# An antibody Fv against a Curtobacterium HEPN domain-containing protein

The binder covers a largely helical surface of this HEPN domain-containing protein: the last helix, the chain terminus beyond it and part of a neighbouring helix. All structures and binding outcomes described here are computational predictions, not measurements.

Target sequence: MYVESTSHADWKAAGANAVLGGIAASDAICGALLGHHHLGEDHAAARRLLDQACAPDTRPGQHFKRLTDEKTHFQYSSSRVTQEKTRTLVTALERLVSTLHDRI

Starting Fv: VH: EVKLVESGGGLVKPGGSLKLSCTASGISLSQYRFSWVRQIPEKRLEWVASIAANSNIHYPDSVKGRFTISRDNVRNILYLQMSSLRSEDTALYYCARLRTEGYWGQGTLVTVSS VL: DIVMTQAAFSNPVTLGTSASISCRSTKSLVKYYGIIFLYWYLQKPGQSPQLLIYQASKRASGVPDRFSSSGSGTDFTLRISRVEAEDVGVYYCAQTATTPITFGGGTKLEIK

The predicted pose of the binder on its target:
Amino acid sequence: MYVESTSHADWKAAGANAVLGGIAASDAICGALLGHHHLGEDHAAARRLLDQACAPDTRPGQHFKRLTDEKTHFQYSSSRVTQEKTRTLVTALERLVSTLHDRI
Amino acid sequence: EVKLVESGGGLVKPGGSLKLSCTASGISLSQYRFSWVRQIPEKRLEWVASIAANSNIHYPDSVKGRFTISRDNVRNILYLQMSSLRSEDTALYYCARLRTEGYWGQGTLVTVSS
Amino acid sequence: DIVMTQAAFSNPVTLGTSASISCRSTKSLVKYYGIIFLYWYLQKPGQSPQLLIYQASKRASGVPDRFSSSGSGTDFTLRISRVEAEDVGVYYCAQTATTPITFGGGTKLEIK
């Protein structure tokens, strides 16, 4: 797993992929449970839809927020990231995929 | 506390029908994927039906066309309607949530015998 | 269908020592983003199965950290450090990567 590497470039790649995966997982959950998903770049709106899909459970939305709050930082080429922050994002992705798999 | 309680098992002749129930408390059946899994005593576990939160339903080939899973979200009861029963369907039948939080009932015994 | 294979018995173990239980799948259980859809259940004598490990390495709520699991997509190992008398039972691996969901035949853990 790239997150367990000692390479900063591997950490950025793992975190960036986790963010994209989390958005895809959220869209899949919303599509399956609500018949549609949020279109566009407004992550707060996307989170509200995910919260609606999983209500009353707000933990999936919390994991989504952890991922999307870091999107720009992990994707910007000059940014520095840590292994610890990257691991947090990979864990949030795993939780969202677990939600998809546990419901759908 | 989550509790799953199966009922409706019994003795039935080959070709017969039986409807199993699973009453859930402490958890909403509408929010998660739930399954029926059967076990020949002290032997293999076999998944036989599941229903997802969006009501998508899946069966293995061994029971497809003979078993029907359904649920009543108001009463919070999961059902398994079994028909055209065979001796190889004899097993202890569990209702279960298998994945991140593994809840299993105590099982209800179905015996198919002449 | 993905076949899950386990030996029917582990070697009997002395209390306080480690045990390992193997499981093999006929196809990779790796899915999106490296997540592995392999599960471990324990059935204690006279009880229903209970979840120990989900997604190959994650302990279910309330499962002690002496239980761990690892795997490489088709070969998986459950390890129990410091085996206790309450660990006696049959251990099942299962996959949920592909329908139909399939279980291994179970491995009985015995204490010397």
């Amino acid at each position: 797993m790239y997150v367990e590497s000692t390479s900063h470039a591997d950490w950025k790649a793992a975190g960036a992929n986790a963010v994209l995966g989390g958005i895809a997982a959220s869209d899949a959950i919303c599509g399956a449970l609500l018949g549609h998903h949020h279109l566009g770049e407004d992550h707060a709106a996307a989170r509200r839809l995910l919260d609606q899909a999983c209500a009353p459970d707000t933990r999936p939305g919390q994991h989504f927020k952890r991922l999307t709050d870091e999107k720009t930082h992990f994707q910007y080429s000059s940014s520095r990231v840590t292994q610890e922050k990257t691991r947090t994002l990979v864990t949030a992705l795993e939780r969202l995929v677990s939600t998809l798999h546990d419901r759908i | 506390e989550v509790k799953l309680v199966e009922s409706g098992g019994g003795l039935v002749k080959p070709g017969g029908s039986l409807k199993l129930s699973c009453t859930a408390s402490g958890i909403s059946l509408s929010q998660y994927r739930f399954s029926w899994v059967r076990q020949i005593p002290e032997k293999r576990l076999e998944w036989v039906a599941s229903i997802a939160a969006n009501s998508n339903i899946h069966y293995p080939d061994s029971v497809k066309g003979r078993f029907t899973i359904s649920r009543d979200n108001v009463r919070n009861i999961l059902y398994l309607q079994m028909s055209s029963l065979r001796s190889e369907d004899t097993a202890l039948y569990y209702c279960a949530r298998l994945r991140t939080e593994g809840y299993w009932g105590q099982g209800t015994l179905v015996t198919v015998s002449s | 269908d993905i076949v899950m294979t386990q030996a029917a018995f582990s070697n009997p173990v002395t209390l306080g020592t480690s045990a390992s239980i193997s499981c093999r799948s006929t196809k990779s259980l790796v899915k999106y983003y490296g997540i592995i859809f392999l599960y471990w259940y324990l059935q204690k004598p006279g009880q229903s199965p209970q979840l120990l490990i989900y997604q190959a390495s994650k302990r279910a709520s309330g499962v002690p950290d002496r239980f761990s699991s690892s795997g490489s997509g088709t070969d998986f190992t459950l390890r129990i450090s410091r085996v206790e008398a309450e660990d006696v039972g049959v251990y099942y691996c299962a996959q949920t990567a592909t329908t139909p969901i399939t279980f291994g035949g179970g491995t009985k853990l015995e204490i010397k």

Binder residues carry H: (heavy chain) or L: (light chain), target residues have no prefix, and numbering is sequential along each chain. At the start, the heavy chain mainly meets H101 to I104, while the light chain lies across G21 and the stretch from L93 to H101. Each step modifies the parent, the best design up to that point.

## The target's C-terminus and the heavy-chain loops

Step 1 makes H:R99->G + H:E101->Y + L:T96->S. H:R99, in CDR-H3, lies against H101 and hydrogen-bonds to its backbone; the other two have no steady contact. Set against the parent, the variant is predicted to bind better, and it becomes the new parent. H:G99 and H:Y101 only graze D102, but L:S96 hydrogen-bonds to H101. New hydrogen bonds also join H:R33 to the H101 backbone, H:N54 to the A32 backbone, and the H:T100 backbone to D102. Removing the long arginine may let its neighbours settle closer.

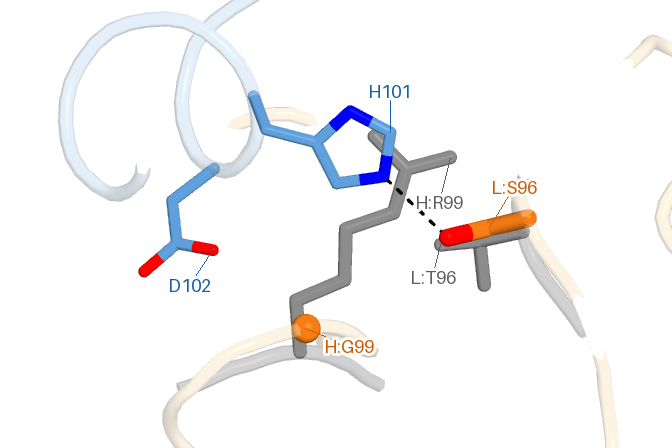
H:R99->G + L:T96->S near H101 and D102, with old side chains in gray, new ones in orange and target residues in blue. These views use one predicted model apiece and draw its polar contacts as dashes; the text follows the consensus of the predictions, so the two can differ.

Step 2 makes H:R33->I + H:A53->N + H:Y101->L. H:R33, in CDR-H1, bonds to the backbones of H101 and D102 and rests on I104. H:A53, in CDR-H2, pairs backbones with R103, and H:Y101 skims D102. Compared with the parent, the variant shows a large loss of predicted affinity. Isoleucine packs along D102 to I104 but cannot replace the arginine's bond to H101, and H:N53 loses the backbone pairing. Either loss could loosen the hold on the terminus.

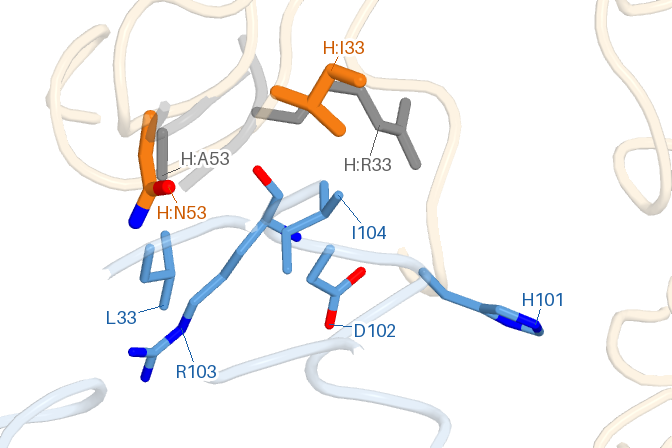
H:R33->I + H:A53->N beside L33 and H101 to I104.

Step 3 makes H:A53->Q + L:I35->A. The alanine sits against R103, and L:I35, in CDR-L1, covers E94 and V97. Relative to the parent, the variant is expected to bind worse. Glutamine keeps the backbone pairing and adds a hydrogen bond to R103, whereas L:A35 reaches only V97. Lost packing on the helix may outweigh the added bond.

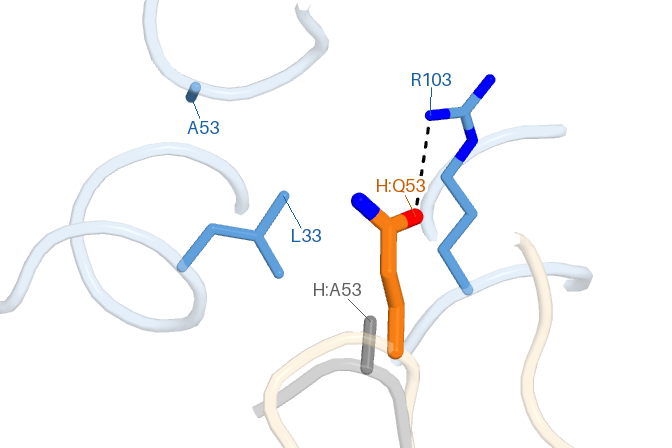
H:A53->Q with target residues L33, A53 and R103.

## The helical face under CDR-L1

Step 4 makes H:Y101->E + L:Y33->W + L:S96->T. H:Y101 is marginal, L:Y33 rests on G21, and L:S96, in CDR-L3, bonds to H101. The variant's modelled binding is indistinguishable from that of the parent, which is retained. Tryptophan spreads over G21, A24, A25, L93 and V97, threonine still bonds to H101, and H:E101 makes no steady contact. The nonpolar patch evidently has room for a larger ring, though the extra coverage brings no net benefit here.

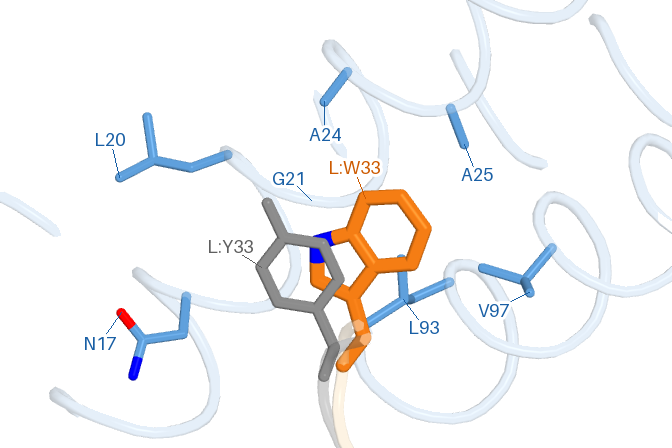
L:Y33->W over G21, A24, A25, L93 and V97.

Step 5 makes H:A53->S + L:Y33->L + L:Y39->L, at residues that meet R103, G21 and, faintly, H101, respectively. Predicted affinity falls far below the parent's. Serine preserves the R103 contacts, L:L33 touches G21 and L93, and L:L39 has no steady partner. These contacts do not explain so large a drop, although a flat ring may suit the surface at G21 better than a branched chain.

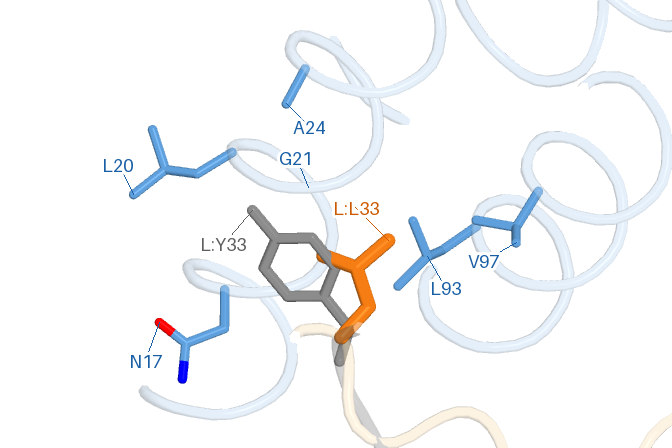
L:Y33->L near L20, G21 and L93.

Step 6 makes L:V30->P + L:S57->T + L:S96->T. Of the original residues, only L:S96 engages the target, at H101. The variant is predicted to bind about as well as the parent and is not carried forward. Threonine keeps the hydrogen bond and the other two stay out of contact, suggesting that either small hydroxyl side chain serves at L:96.

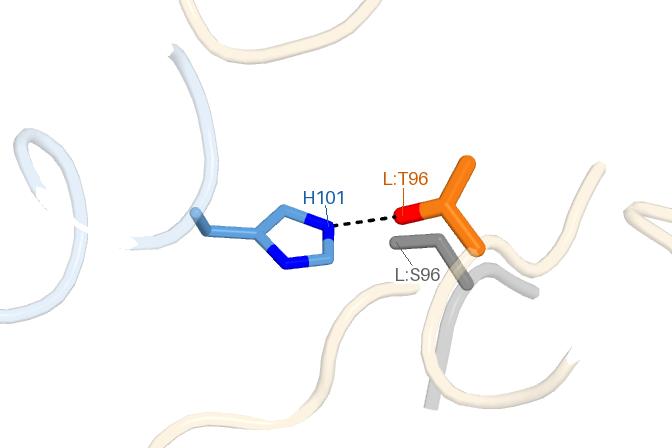
L:S96->T next to H101.

Step 7 makes L:Y33->N + L:F37->Y, altering the ring on G21 and the ring spanning V97 and H101. Against the parent, computed binding is far inferior. L:N33 contacts V97 instead of G21, L:Y37 retains only H101, and H:N54 loses its bond to A32. Both changes add polarity against a largely nonpolar surface, a plausible cost.

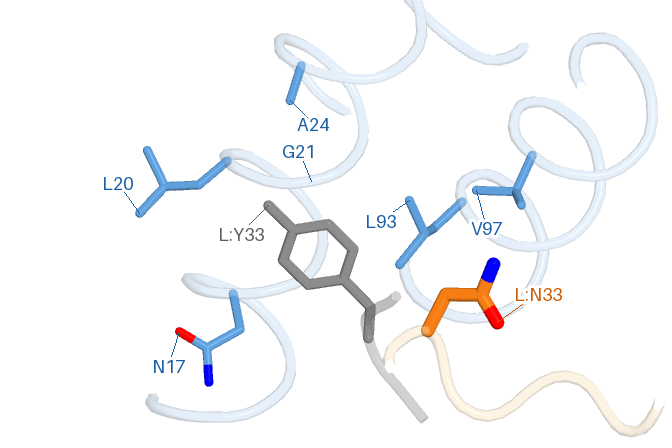
L:Y33->N near G21, L93 and V97.

## H101 and the residues around it

Step 8 makes H:R33->V + L:Y33->F + L:F37->Y, at the residues holding the terminus, G21, and V97 with H101. The variant shows a large loss of predicted affinity. The model cannot place it reliably, so new contacts cannot be read. Valine lacks arginine's reach and hydrogen-bond donors, but L:F37->Y is also suspect.

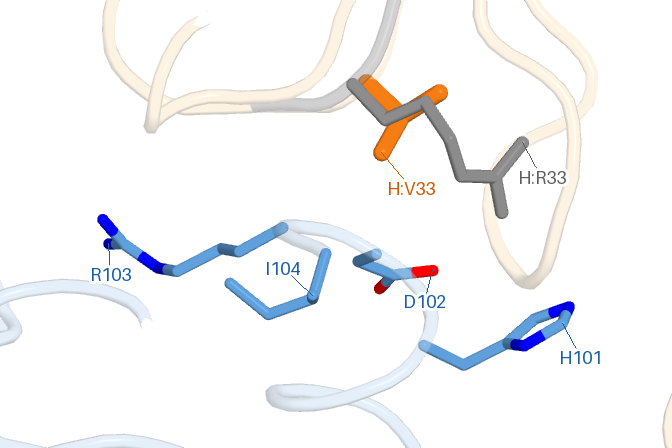
H:R33->V beside H101 to I104.

Step 9 makes H:R33->H + L:F37->Y + L:S96->T, all at residues that contact H101. Relative to the parent, it is expected to bind far worse. Threonine still bonds to H101, but the shorter histidine keeps the D102 backbone pairing without reaching the H101 backbone. L:Y37 again misses V97 and the A32 bond disappears, so the cost may be shared between the chains.

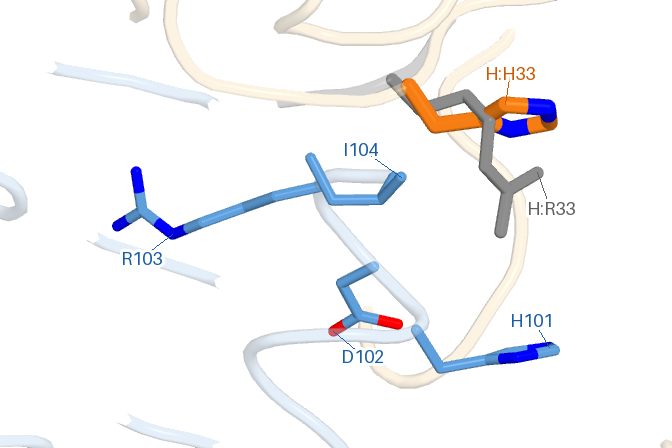
H:R33->H beside H101 to I104.

Step 10 makes H:G99->R + L:Y33->F + L:S96->T. The glycine brushes D102, the tyrosine covers G21 and the serine bonds to H101. Modelled binding is inferior to the parent's. Phenylalanine packs against G21 and L93, and H:R99 regains the H101 backbone. However, the bonds that H:R33, H:N54, H:T100 and L:96 acquired in step 1 vanish, as though the arginine displaces them.

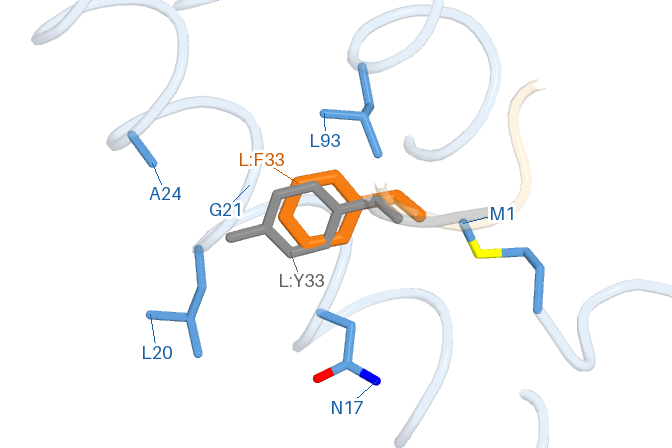
L:Y33->F near L20, G21 and L93.

Step 11 makes H:Y32->I + H:R33->T + L:Y39->H. H:Y32 lightly meets D102 and R103, H:R33 grips the terminus, and L:Y39 grazes H101. Predicted affinity drops steeply from the parent's, and no dependable binding arrangement emerges. Threonine is probably too short to stand in for arginine, though the other changes may contribute.

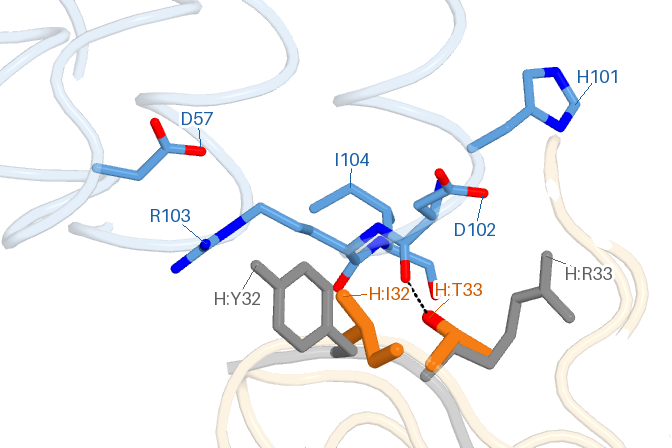
H:Y32->I + H:R33->T near D57 and H101 to I104.

## The patch at E94 and V97

Step 12 makes L:I35->W + L:K58->R. The isoleucine lies on E94 and V97, and the CDR-L2 lysine both packs against E94 and forms a salt bridge with it. The variant is predicted to bind much worse than the parent. Tryptophan extends to L93, arginine keeps the salt bridge without the packing, and L:Q55 loses its hydrogen bond to S98. The bulky ring may push CDR-L2 off the helix.

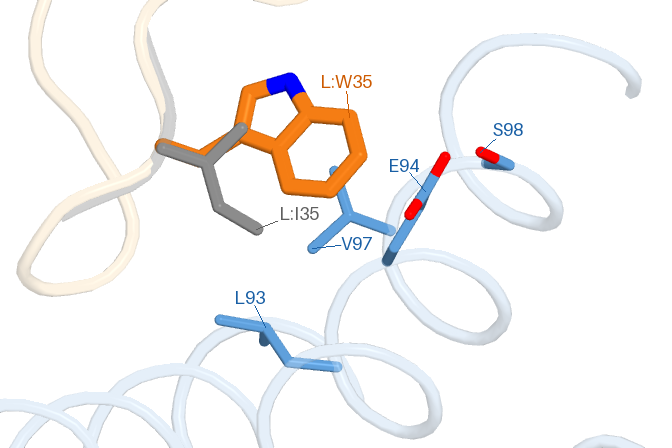
L:I35->W near L93, E94, V97 and S98, with the old binder laid onto the new pose.

Step 13 makes H:Y32->F + L:I35->P + L:F37->V. The tyrosine lies at the edge of D102 and R103, while the light-chain pair flanks V97. Computed binding is far inferior to the parent's, and the geometry of the complex is uncertain. Smaller side chains would cover less of V97, and proline might also distort CDR-L1.

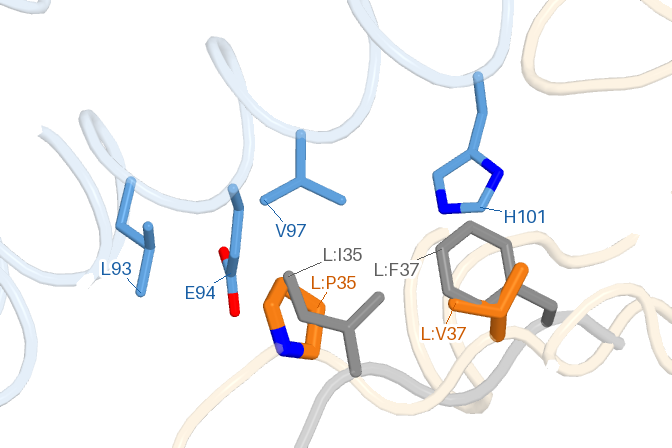
L:I35->P + L:F37->V by L93, E94, V97 and H101.

## The surroundings of D102

Step 14 makes H:Q31->E + H:R33->Y + H:A53->S. H:Q31 skims R103, H:R33 holds H101, D102 and I104, and H:A53 pairs with R103. The variant shows a large loss of predicted affinity, with no trustworthy placement on the target. Every variant lacking H:R33 has fared this poorly, which suggests that its long, cationic side chain matters, although it is never changed alone.

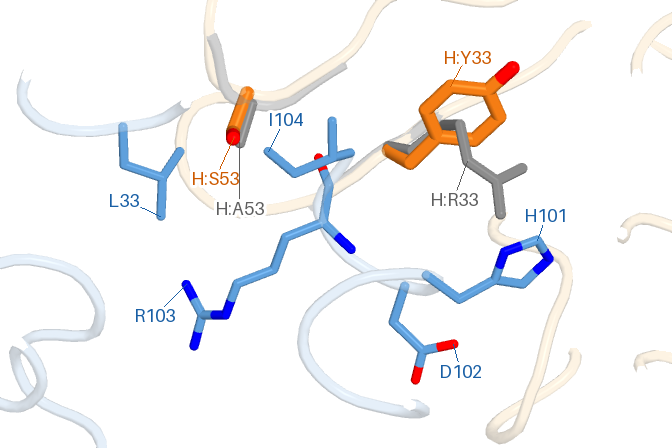
H:R33->Y + H:A53->S near L33 and H101 to I104, with the variant laid onto the earlier design's pose.

Step 15 makes H:G99->R + L:S96->T, at the residues beside D102 and H101. Relative to the parent, it is expected to bind worse. As in step 10, H:R99 takes the H101 backbone and the bonds acquired in step 1 are lost. Since L:S96->T is tolerated in steps 4 and 6, the arginine is the likelier cause.

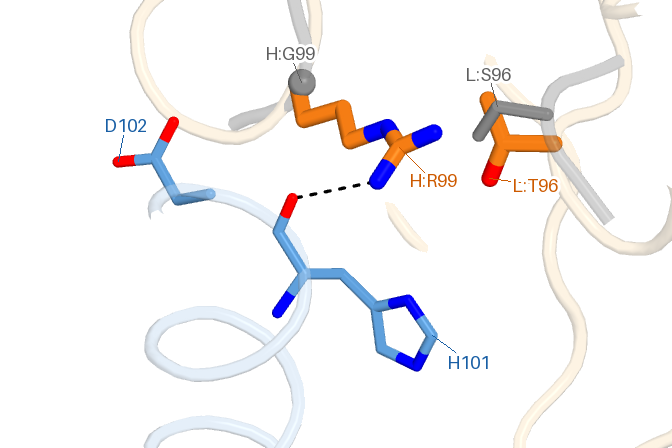
H:G99->R + L:S96->T near H101 and D102.

Step 16 makes H:G99->D + L:I35->F, where glycine borders D102 and isoleucine covers E94 and V97. Modelled binding is far inferior to the parent's. Aspartate brings a negative charge close to D102, H:T100 loses its hydrogen bonds there, and H:N54 lets go of A32. Repulsion is a likely cause, though phenylalanine, which extends to L93, may also crowd the helix.

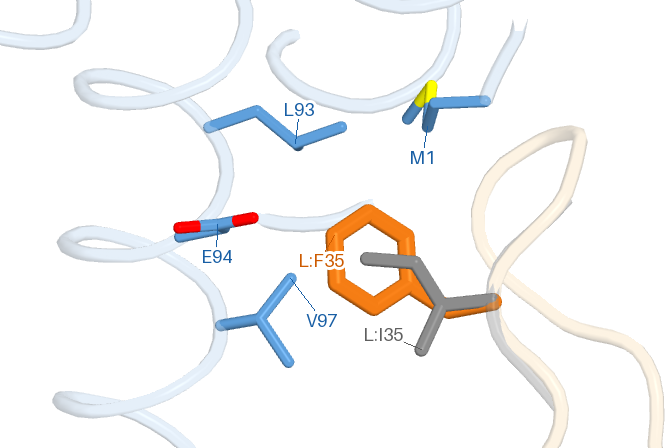
L:I35->F near L93, E94 and V97, with the old binder laid onto the new pose.

## The light-chain periphery

Step 17 makes L:Y39->S + L:P100->R. The tyrosine only grazes H101, and the CDR-L3 proline has no steady contact. Compared with the parent, the variant shows a gain in predicted affinity and is carried forward. Neither new residue steadily touches the target, so the effect is presumably indirect, perhaps through loop seating. In this complex L:Y32 packs against A24, A25, V97 and L100, L:Y33 covers N17, L20 and G21, and H:R33 also bonds to the H101 side chain.

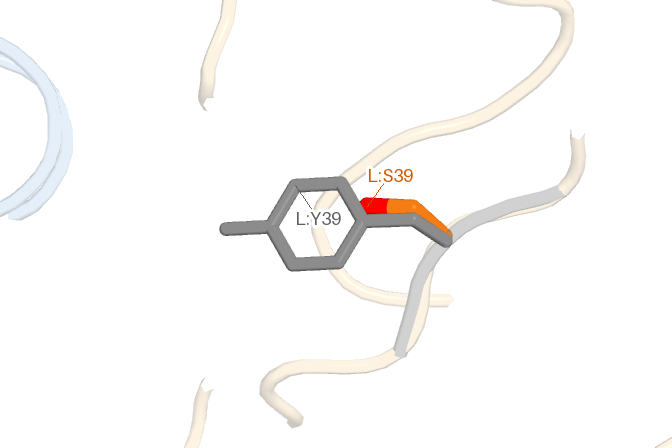
L:Y39->S, with the old binder laid onto the new pose and no target residue close enough to be drawn.

## The interface as a whole

The best design combines H:R99->G + H:E101->Y + L:T96->S with L:Y39->S + L:P100->R. It is predicted to bind far better than the starting Fv, and its interface is modelled with confidence.

Final Fv: VH: EVKLVESGGGLVKPGGSLKLSCTASGISLSQYRFSWVRQIPEKRLEWVASIAANSNIHYPDSVKGRFTISRDNVRNILYLQMSSLRSEDTALYYCARLGTYGYWGQGTLVTVSS VL: DIVMTQAAFSNPVTLGTSASISCRSTKSLVKYYGIIFLSWYLQKPGQSPQLLIYQASKRASGVPDRFSSSGSGTDFTLRISRVEAEDVGVYYCAQSATTRITFGGGTKLEIK

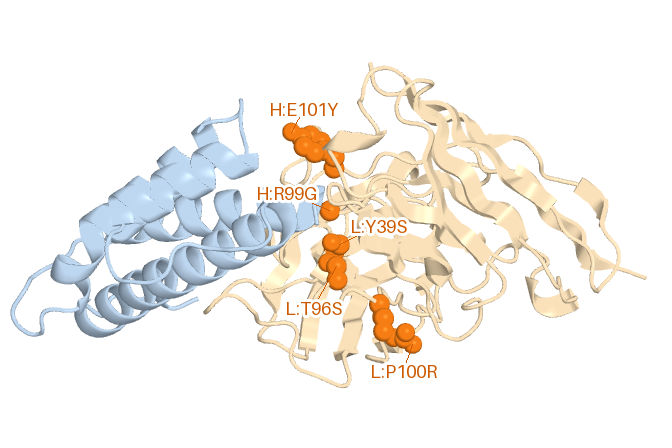
The final complex, with the target in pale blue, the binder in pale orange and side chains that differ from the start as orange spheres.

At the target's terminus, the predictions favor a close hydrogen-bond network: arginine at H:33 for H101 and D102, H:R97 for a salt bridge to D102, H:T100 for further bonds to it, and alanine at H:53 against R103. Glycine at H:99 appears to leave room for this network, and serine or threonine at L:96 can bond to H101.

Along the helices, they favor aromatic rings at L:32 and L:33, a medium-sized aliphatic side chain at L:35 and phenylalanine at L:37, bordered by L:K58 on E94 and L:Q55 on S98. A small residue at L:39 with arginine at L:100 is favored as a pair.

Because the changes come in groups, individual costs remain inferences. The predictions nevertheless argue against replacing H:R33, putting arginine or an acid at H:99, shrinking or enlarging L:I35, removing the ring at L:33, or adding a hydroxyl to L:F37.